# Nanobody design review: ribosomal protein S18 acetylase RimI

The target is ribosomal protein S18 acetylase RimI from Actinopolymorpha.

Target sequence: MRVVIHVRRYQASDRPQIRTLHDRVWPPWHKGPEPPGWFTDLERIEECYLAFWVAVEERDGSEVLVGMVGADLPGADVPPHLVEGRAKLAHLSRMRIAPECRRQGVGARLCGTLVDWAAANELEAVVTNTPSNNPPARSLYRKVGFTEVGTTVVGPAELMWFDLPFQGGVRTL

Starting nanobody: QVQLQESGGGLVQAGGSLRLSCAVSGITFSNYFMYWYRQAPGKQRELVAIITPDRSTYYADSAKGRFTISRDNTKNTVYLQMDNLKPEDTAVYYCNALRQDDNYWGQGTQVTVSS

Computed backbone of the complex, before any changes:
Amino acid sequence: MRVVIHVRRYQASDRPQIRTLHDRVWPPWHKGPEPPGWFTDLERIEECYLAFWVAVEERDGSEVLVGMVGADLPGADVPPHLVEGRAKLAHLSRMRIAPECRRQGVGARLCGTLVDWAAANELEAVVTNTPSNNPPARSLYRKVGFTEVGTTVVGPAELMWFDLPFQGGVRTL
Amino acid sequence: QVQLQESGGGLVQAGGSLRLSCAVSGITFSNYFMYWYRQAPGKQRELVAIITPDRSTYYADSAKGRFTISRDNTKNTVYLQMDNLKPEDTAVYYCNALRQDDNYWGQGTQVTVSS
């Protein structure tokens, strides 16, 4: 029996497994319960995301969700320099990979699919961030073509920002 | 057959107001991110405003404080209320709908602001 992982478009029926995956892999360094309201977007994916993808594994005729990623609009926390003068822009967010499926290229396939979607829909760039102390995410984003462009501080966290332009040059902070 | 039809353009004196509409058919309108763009003669198309399915709004600097984007999901229509119009607002205004693989443009409506 061979394990096969597929990347496909999100469907509304995926919501229960999306929540389950998020709860499994919500960063363990965050002490205490999930802050109220921080991830309500995962209950409203059709309303919050330009596009959303899942990675699924076939098991006994059923799909098990093992990864996710979404493209939404840049929020107020995105540095203005990355947003100004760009008519159409996406923010890569909610990147989650089941621990048992890591190091199998699932993250690169999810990100690559999002980047290809953005190019096909004439977006000018994709931006994203991750905590500066997250080497695996930083390495992944660099491998798929993002450039590290500077940091911001949000509360106790330092975020590394990434830019992947399709038009114009990389924008450094 | 997806159609986006802009209307409400016209000629207006500086300081005046116009309300643009974009009527949408052939899609599940409530799930689409709706954009207003404009293009003046000899210039590149530029963003004016965005409204999300949940009615969050975003504005270009040139529009902030003067323009208001809104949507009526029961009428499948997005609006742009433009107040305190200036000659530099003269352009063809386009609506755009984006969701997943769907990226649809309207034909545009002319706005002309005279001094």

Every structure and binding outcome here is a computed prediction rather than an experimental measurement.

## 1. N96W, L98F and R99G

If N96W, L98F and R99G are made in CDR3, binding is likely to be far poorer. In the starting binder, Asn96 hydrogen-bonds to target Lys88, Leu98 rests against target Leu50 and Asn121, and Arg99 grazes target Glu46 and Leu50. The variant cannot be placed reliably, and no single replacement can be blamed. The starting design remains the incumbent.

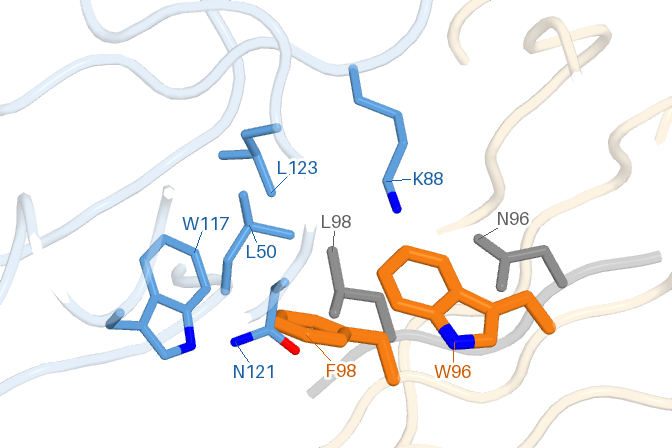
L98F and N96W, with old side chains gray, new ones orange, and target Leu50, Lys88, Trp117, Asn121 and Leu123 blue. Only one of the repeated predictions is pictured each time, with dashes for its possible hydrogen bonds; the text counts only contacts that most of the models share.

## 2. Y35K

With Y35K, the modelled complex seems much more loosely bound. Tyr35 in CDR1 only brushes target Leu50, Leu73 and Lys88, yet the lysine variant has no dependable binding geometry and is dropped. Such light contacts do not explain so large a loss.

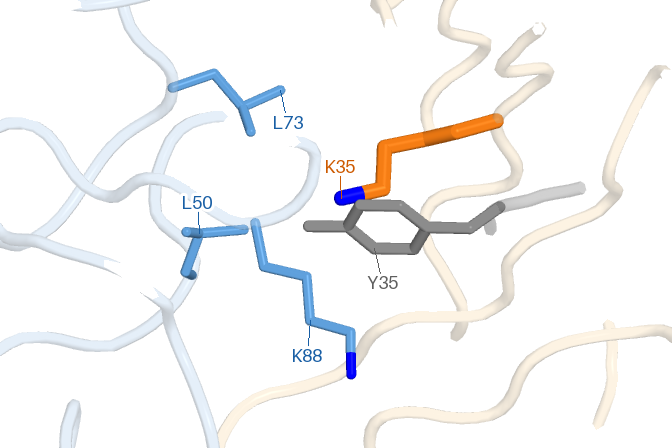
Y35K beside target Leu50, Leu73 and Lys88.

## 3. L98I

With L98I installed, the nanobody is predicted to be a far inferior binder. Its Leu98 lies against target Leu50 and Asn121, whereas isoleucine yields no convincing complex. Both are hydrophobic, so branching closer to the backbone may be what fits badly. The incumbent keeps leucine.

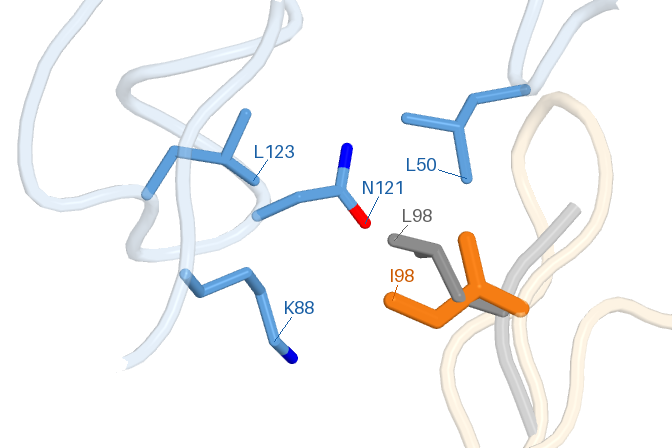
L98I with target Leu50, Lys88, Asn121 and Leu123.

## 4. Y35V

If Y35V is made, binding is likely to be much poorer. The light contacts of binder Tyr35 again give way to an uncertain placement, and tyrosine stays. Since an uncharged replacement also fails, losing the aromatic ring is a likelier common cause than repulsion from target Lys88.

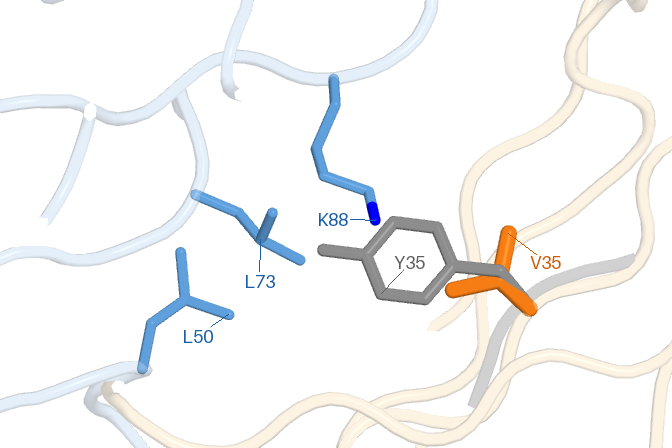
Y35V laid onto the earlier design's pose, near target Leu50, Leu73 and Lys88.

## 5. R99N

With R99N, the predicted complex seems more tightly bound, and this variant becomes the incumbent. Binder Arg99 skims target Glu46 and Leu50, and Asn99 is similarly marginal against target Leu50 and Trp117. The new hydrogen bonds appear elsewhere: binder Gln100 reaches the backbone of target Phe52, and binder Asn103 and Trp105 reach target Glu122. The benefit may therefore come from how CDR3 settles.

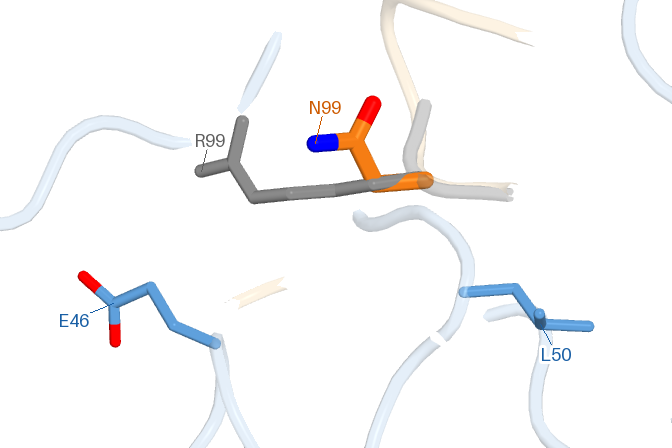
R99N next to target Glu46 and Leu50.

## 6. D101G

With D101G installed, the nanobody is expected to prove a much weaker binder. Asp101 in CDR3 forms a salt bridge with target Arg9, and the glycine variant finds no reliable bound position. Losing the charge pair, perhaps along with loop rigidity, is a plausible cause. Aspartate is retained.

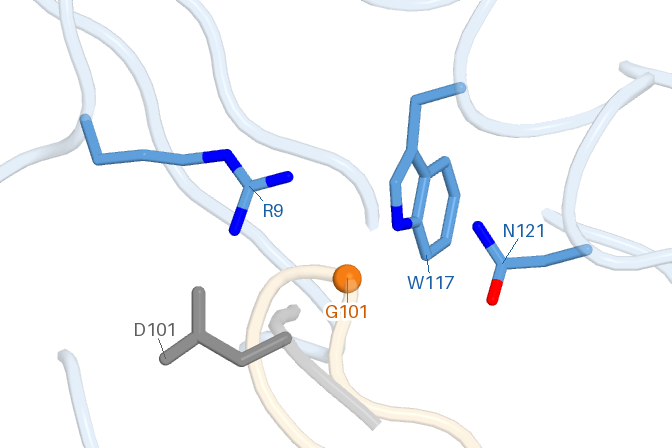
D101G with target Arg9, Trp117 and Asn121.

## 7. Q100D

If Q100D is made, binding is likely to be far poorer. Binder Gln100 sits against target Ala51 and hydrogen-bonds to the backbone of target Phe52, while its own backbone bonds to target Leu50 and Trp117. Aspartate gives no trustworthy complex to compare. This version of the loop may depend on glutamine's longer reach, and the incumbent stands.

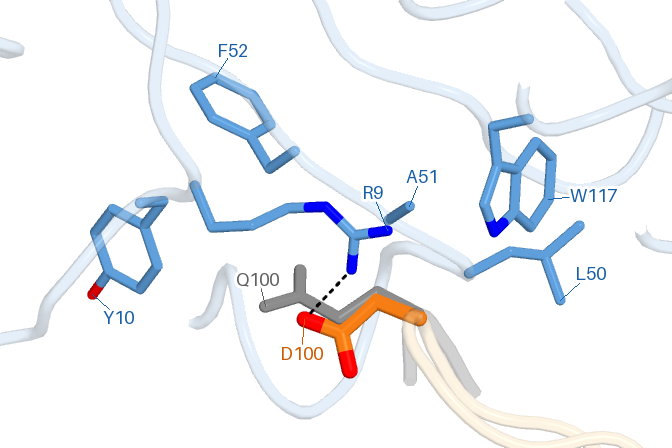
Q100D among target Arg9, Leu50, Ala51, Phe52 and Trp117.

## 8. Y32L, L98F and N99K

With Y32L, L98F and N99K, the modelled complex seems more tightly bound, and all three are carried forward. Binder position 32 makes no lasting contact before or after. Binder Phe98 keeps leucine's contacts with target Leu50, Lys88 and Asn121 and adds Trp117 and Leu123, suggesting that the ring fills this largely nonpolar patch more fully. Binder Lys99 hydrogen-bonds to the backbone of target Glu46 and Tyr49, where asparagine makes only glancing contacts nearby.

Elsewhere, binder Asn103 switches its hydrogen bond from target Glu122 to Lys88, binder Tyr37 leaves that lysine, and binder Gln100 loses its bond to target Phe52. The gain cannot be assigned to any one replacement.

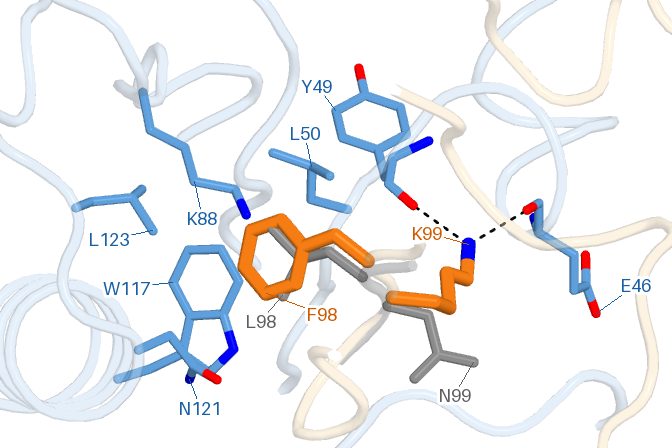
L98F and N99K with target Glu46, Tyr49, Leu50, Lys88, Trp117, Asn121 and Leu123.

## 9. Q100D

With Q100D installed in this background, the nanobody is predicted to be a superior binder and becomes the incumbent. Its Asp100 gives up contact with target Ala51, keeps the backbone hydrogen bonds to target Leu50 and Trp117, and gains a salt bridge with target Arg9. The same replacement fails badly in variant 7, so context matters. Possibly the revised loop, no longer bonded to target Phe52, can now trade glutamine for a charge pair.

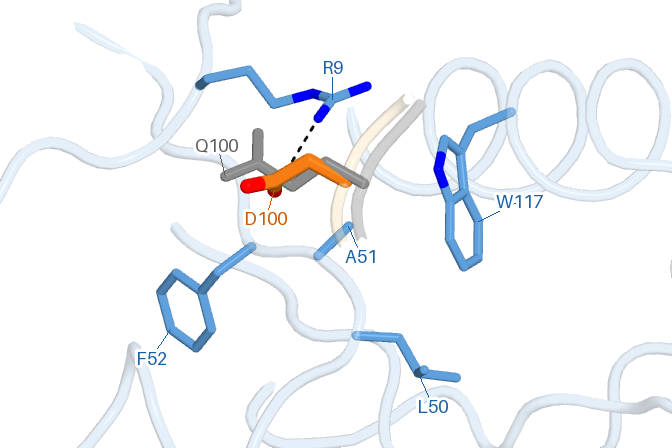
Q100D beside target Arg9, Leu50, Ala51, Phe52 and Trp117.

## 10. F33L

If F33L is made, binding is likely to be much poorer. Phe33 in CDR1 spans target Cys48, Tyr49, Leu50 and Leu73, whereas the leucine variant has no well-defined placement. A smaller aliphatic side chain probably cannot cover the same surface, and phenylalanine stays.

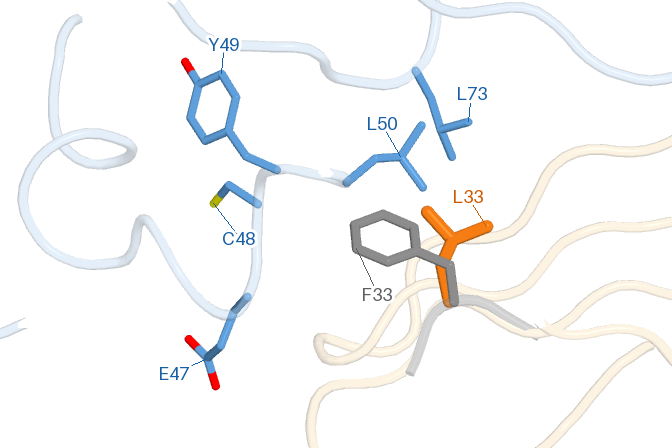
F33L laid onto the earlier design's pose, with target Glu47, Cys48, Tyr49, Leu50 and Leu73.

## 11. Y35Q, I50W and D100Q

With Y35Q, I50W and D100Q, the computed complex seems far more loosely bound. Binder position 35 shifts from target Lys88 to Leu73, and binder Gln100 reduces the salt bridge with target Arg9 to a hydrogen bond. Trp50 in CDR2 keeps isoleucine's contact with target Leu73, adds Gly75 and hydrogen-bonds to the backbone of target Pro74.

Binder Asp54 and Tyr58 gain contacts with target Glu47 and Gly75 respectively, while binder Leu47 loses target Ala87. The losses apparently outweigh these additions, though the replacements are not tested separately. None is kept.

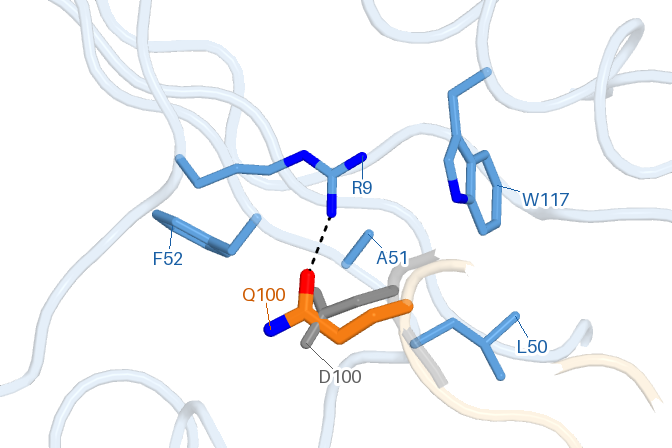
D100Q with target Arg9, Leu50, Ala51, Phe52 and Trp117.

## 12. F33I

With F33I installed, the nanobody is expected to be a greatly inferior binder. Its Ile33 still meets target Leu50 and Leu73 but loses phenylalanine's contacts with target Cys48 and Tyr49. Together with F33L, this suggests that the ring's breadth matters beyond hydrophobicity alone. The incumbent is unchanged.

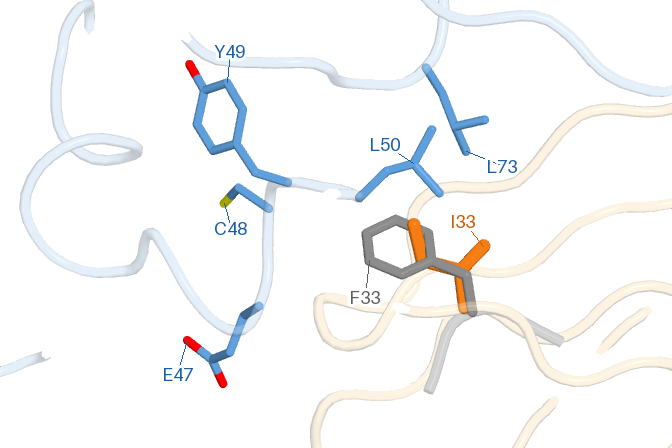
F33I against target Glu47, Cys48, Tyr49, Leu50 and Leu73.

## 13. N31R, K99N and D100Q

If N31R, K99N and D100Q are made, binding is likely to be far poorer. Arg31 in CDR1 leans on target Glu46 as asparagine does, without forming a salt bridge. Binder Asn99 loses lysine's bonds to the backbone of target Glu46 and Tyr49. Binder Gln100 regains target Ala51 but offers target Arg9 only a hydrogen bond, and binder Phe33 slips off target Cys48. Weaker CDR3 anchoring is a plausible explanation, and the set is discarded.

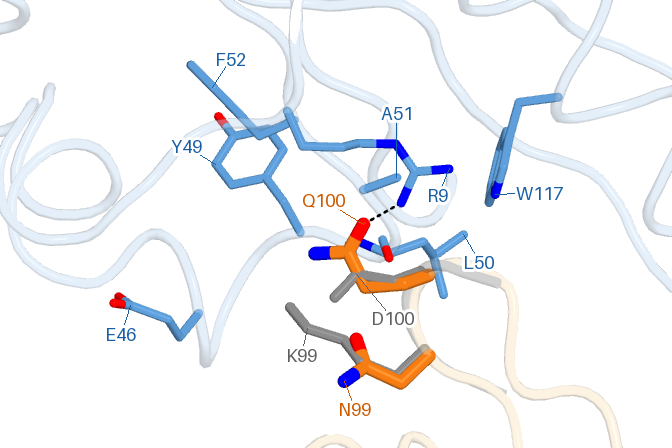
D100Q and K99N with target Arg9, Glu46, Tyr49, Leu50, Ala51 and Trp117.

## 14. N31R, K99N and D100F

With N31R, K99N and D100F, the modelled complex seems much more loosely bound. Binder Arg31 again preserves contact with target Glu46, while binder Asn99 loses lysine's hydrogen bonds and merely grazes target Leu50. Binder Phe100 keeps its backbone bonds and lies against target Arg9, Ala51 and Phe52, but cannot form the salt bridge. Binder Asn103 also loses its bond to target Lys88. Added packing appears not to offset these polar losses, so the incumbent stands.

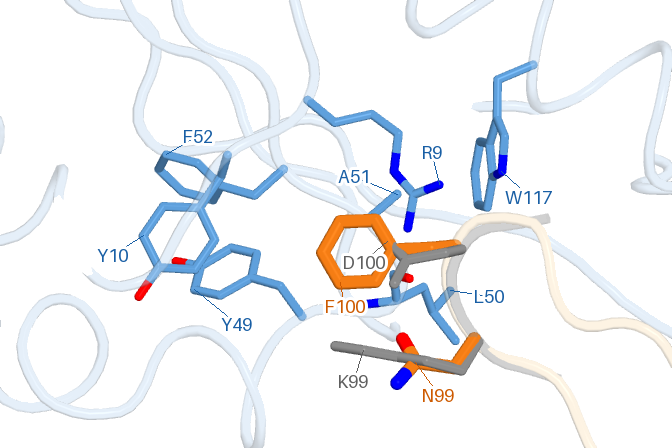
D100F and K99N with target Arg9, Tyr49, Leu50, Ala51, Phe52 and Trp117.

## 15. I50Y

With I50Y installed, the nanobody is predicted to be a roughly equivalent binder. Its Tyr50 rests on target Leu73 just as isoleucine does, and binder Tyr37 regains contact with target Lys88. The larger side chain seems tolerated without clear benefit, and isoleucine is retained.

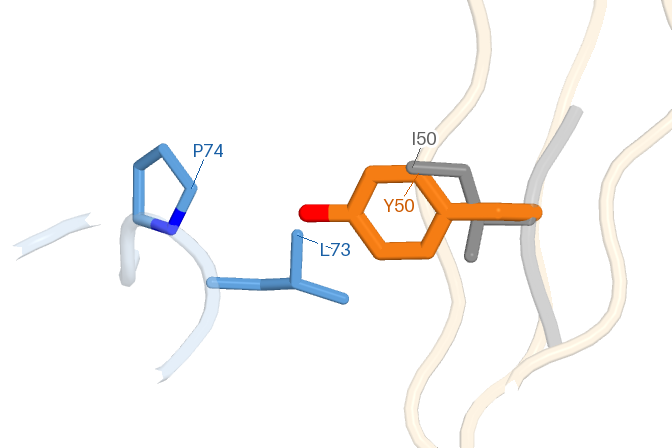
I50Y beside target Leu73 and Pro74.

## The final design

Variant 9 is the best overall and is predicted to bind far better than the start, with a confidently modelled interface. Its net replacements are Y32L, L98F, R99K and Q100D.

Final sequence: QVQLQESGGGLVQAGGSLRLSCAVSGITFSNLFMYWYRQAPGKQRELVAIITPDRSTYYADSAKGRFTISRDNTKNTVYLQMDNLKPEDTAVYYCNAFKDDDNYWGQGTQVTVSS

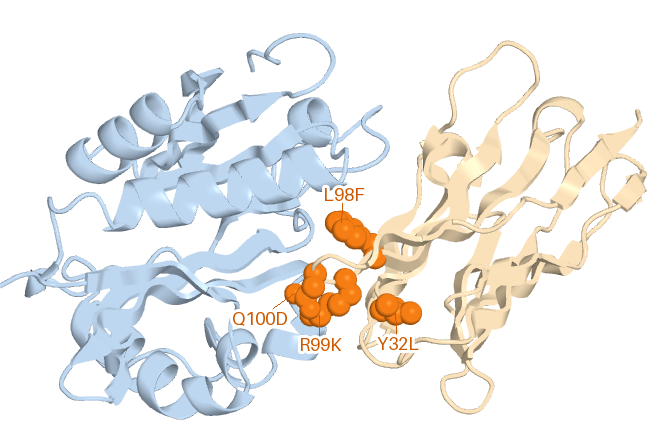
The whole final complex, with the target pale blue, the binder pale orange and side chains that differ from the start as orange spheres.

## What this target wants

The predictions favor a CDR3 that combines aromatic packing with polar anchors. In the preferred combination, binder Phe98 covers the patch around target Leu50, Trp117 and Leu123, and binder Lys99 donates hydrogen bonds to the target backbone at Glu46 and Tyr49. Binder Asp100 and Asp101 both pair with target Arg9, although Asp100 helps only once Y32L, L98F and N99K are present.

In CDR1, they favor aromatic rings: Phe33 across target Cys48, Tyr49, Leu50 and Leu73, and Tyr35 against target Lys88. Binder position 50 accepts isoleucine or tyrosine. Binder Asp54 pairs with target Arg44 and binder Asn96 bonds to target Lys88, but neither is tested alone.

The predictions argue against leucine or isoleucine at binder position 33, lysine or valine at 35, isoleucine at 98, glycine at 101, and combinations that give up the polar anchors at 99 and 100, even when they add packing.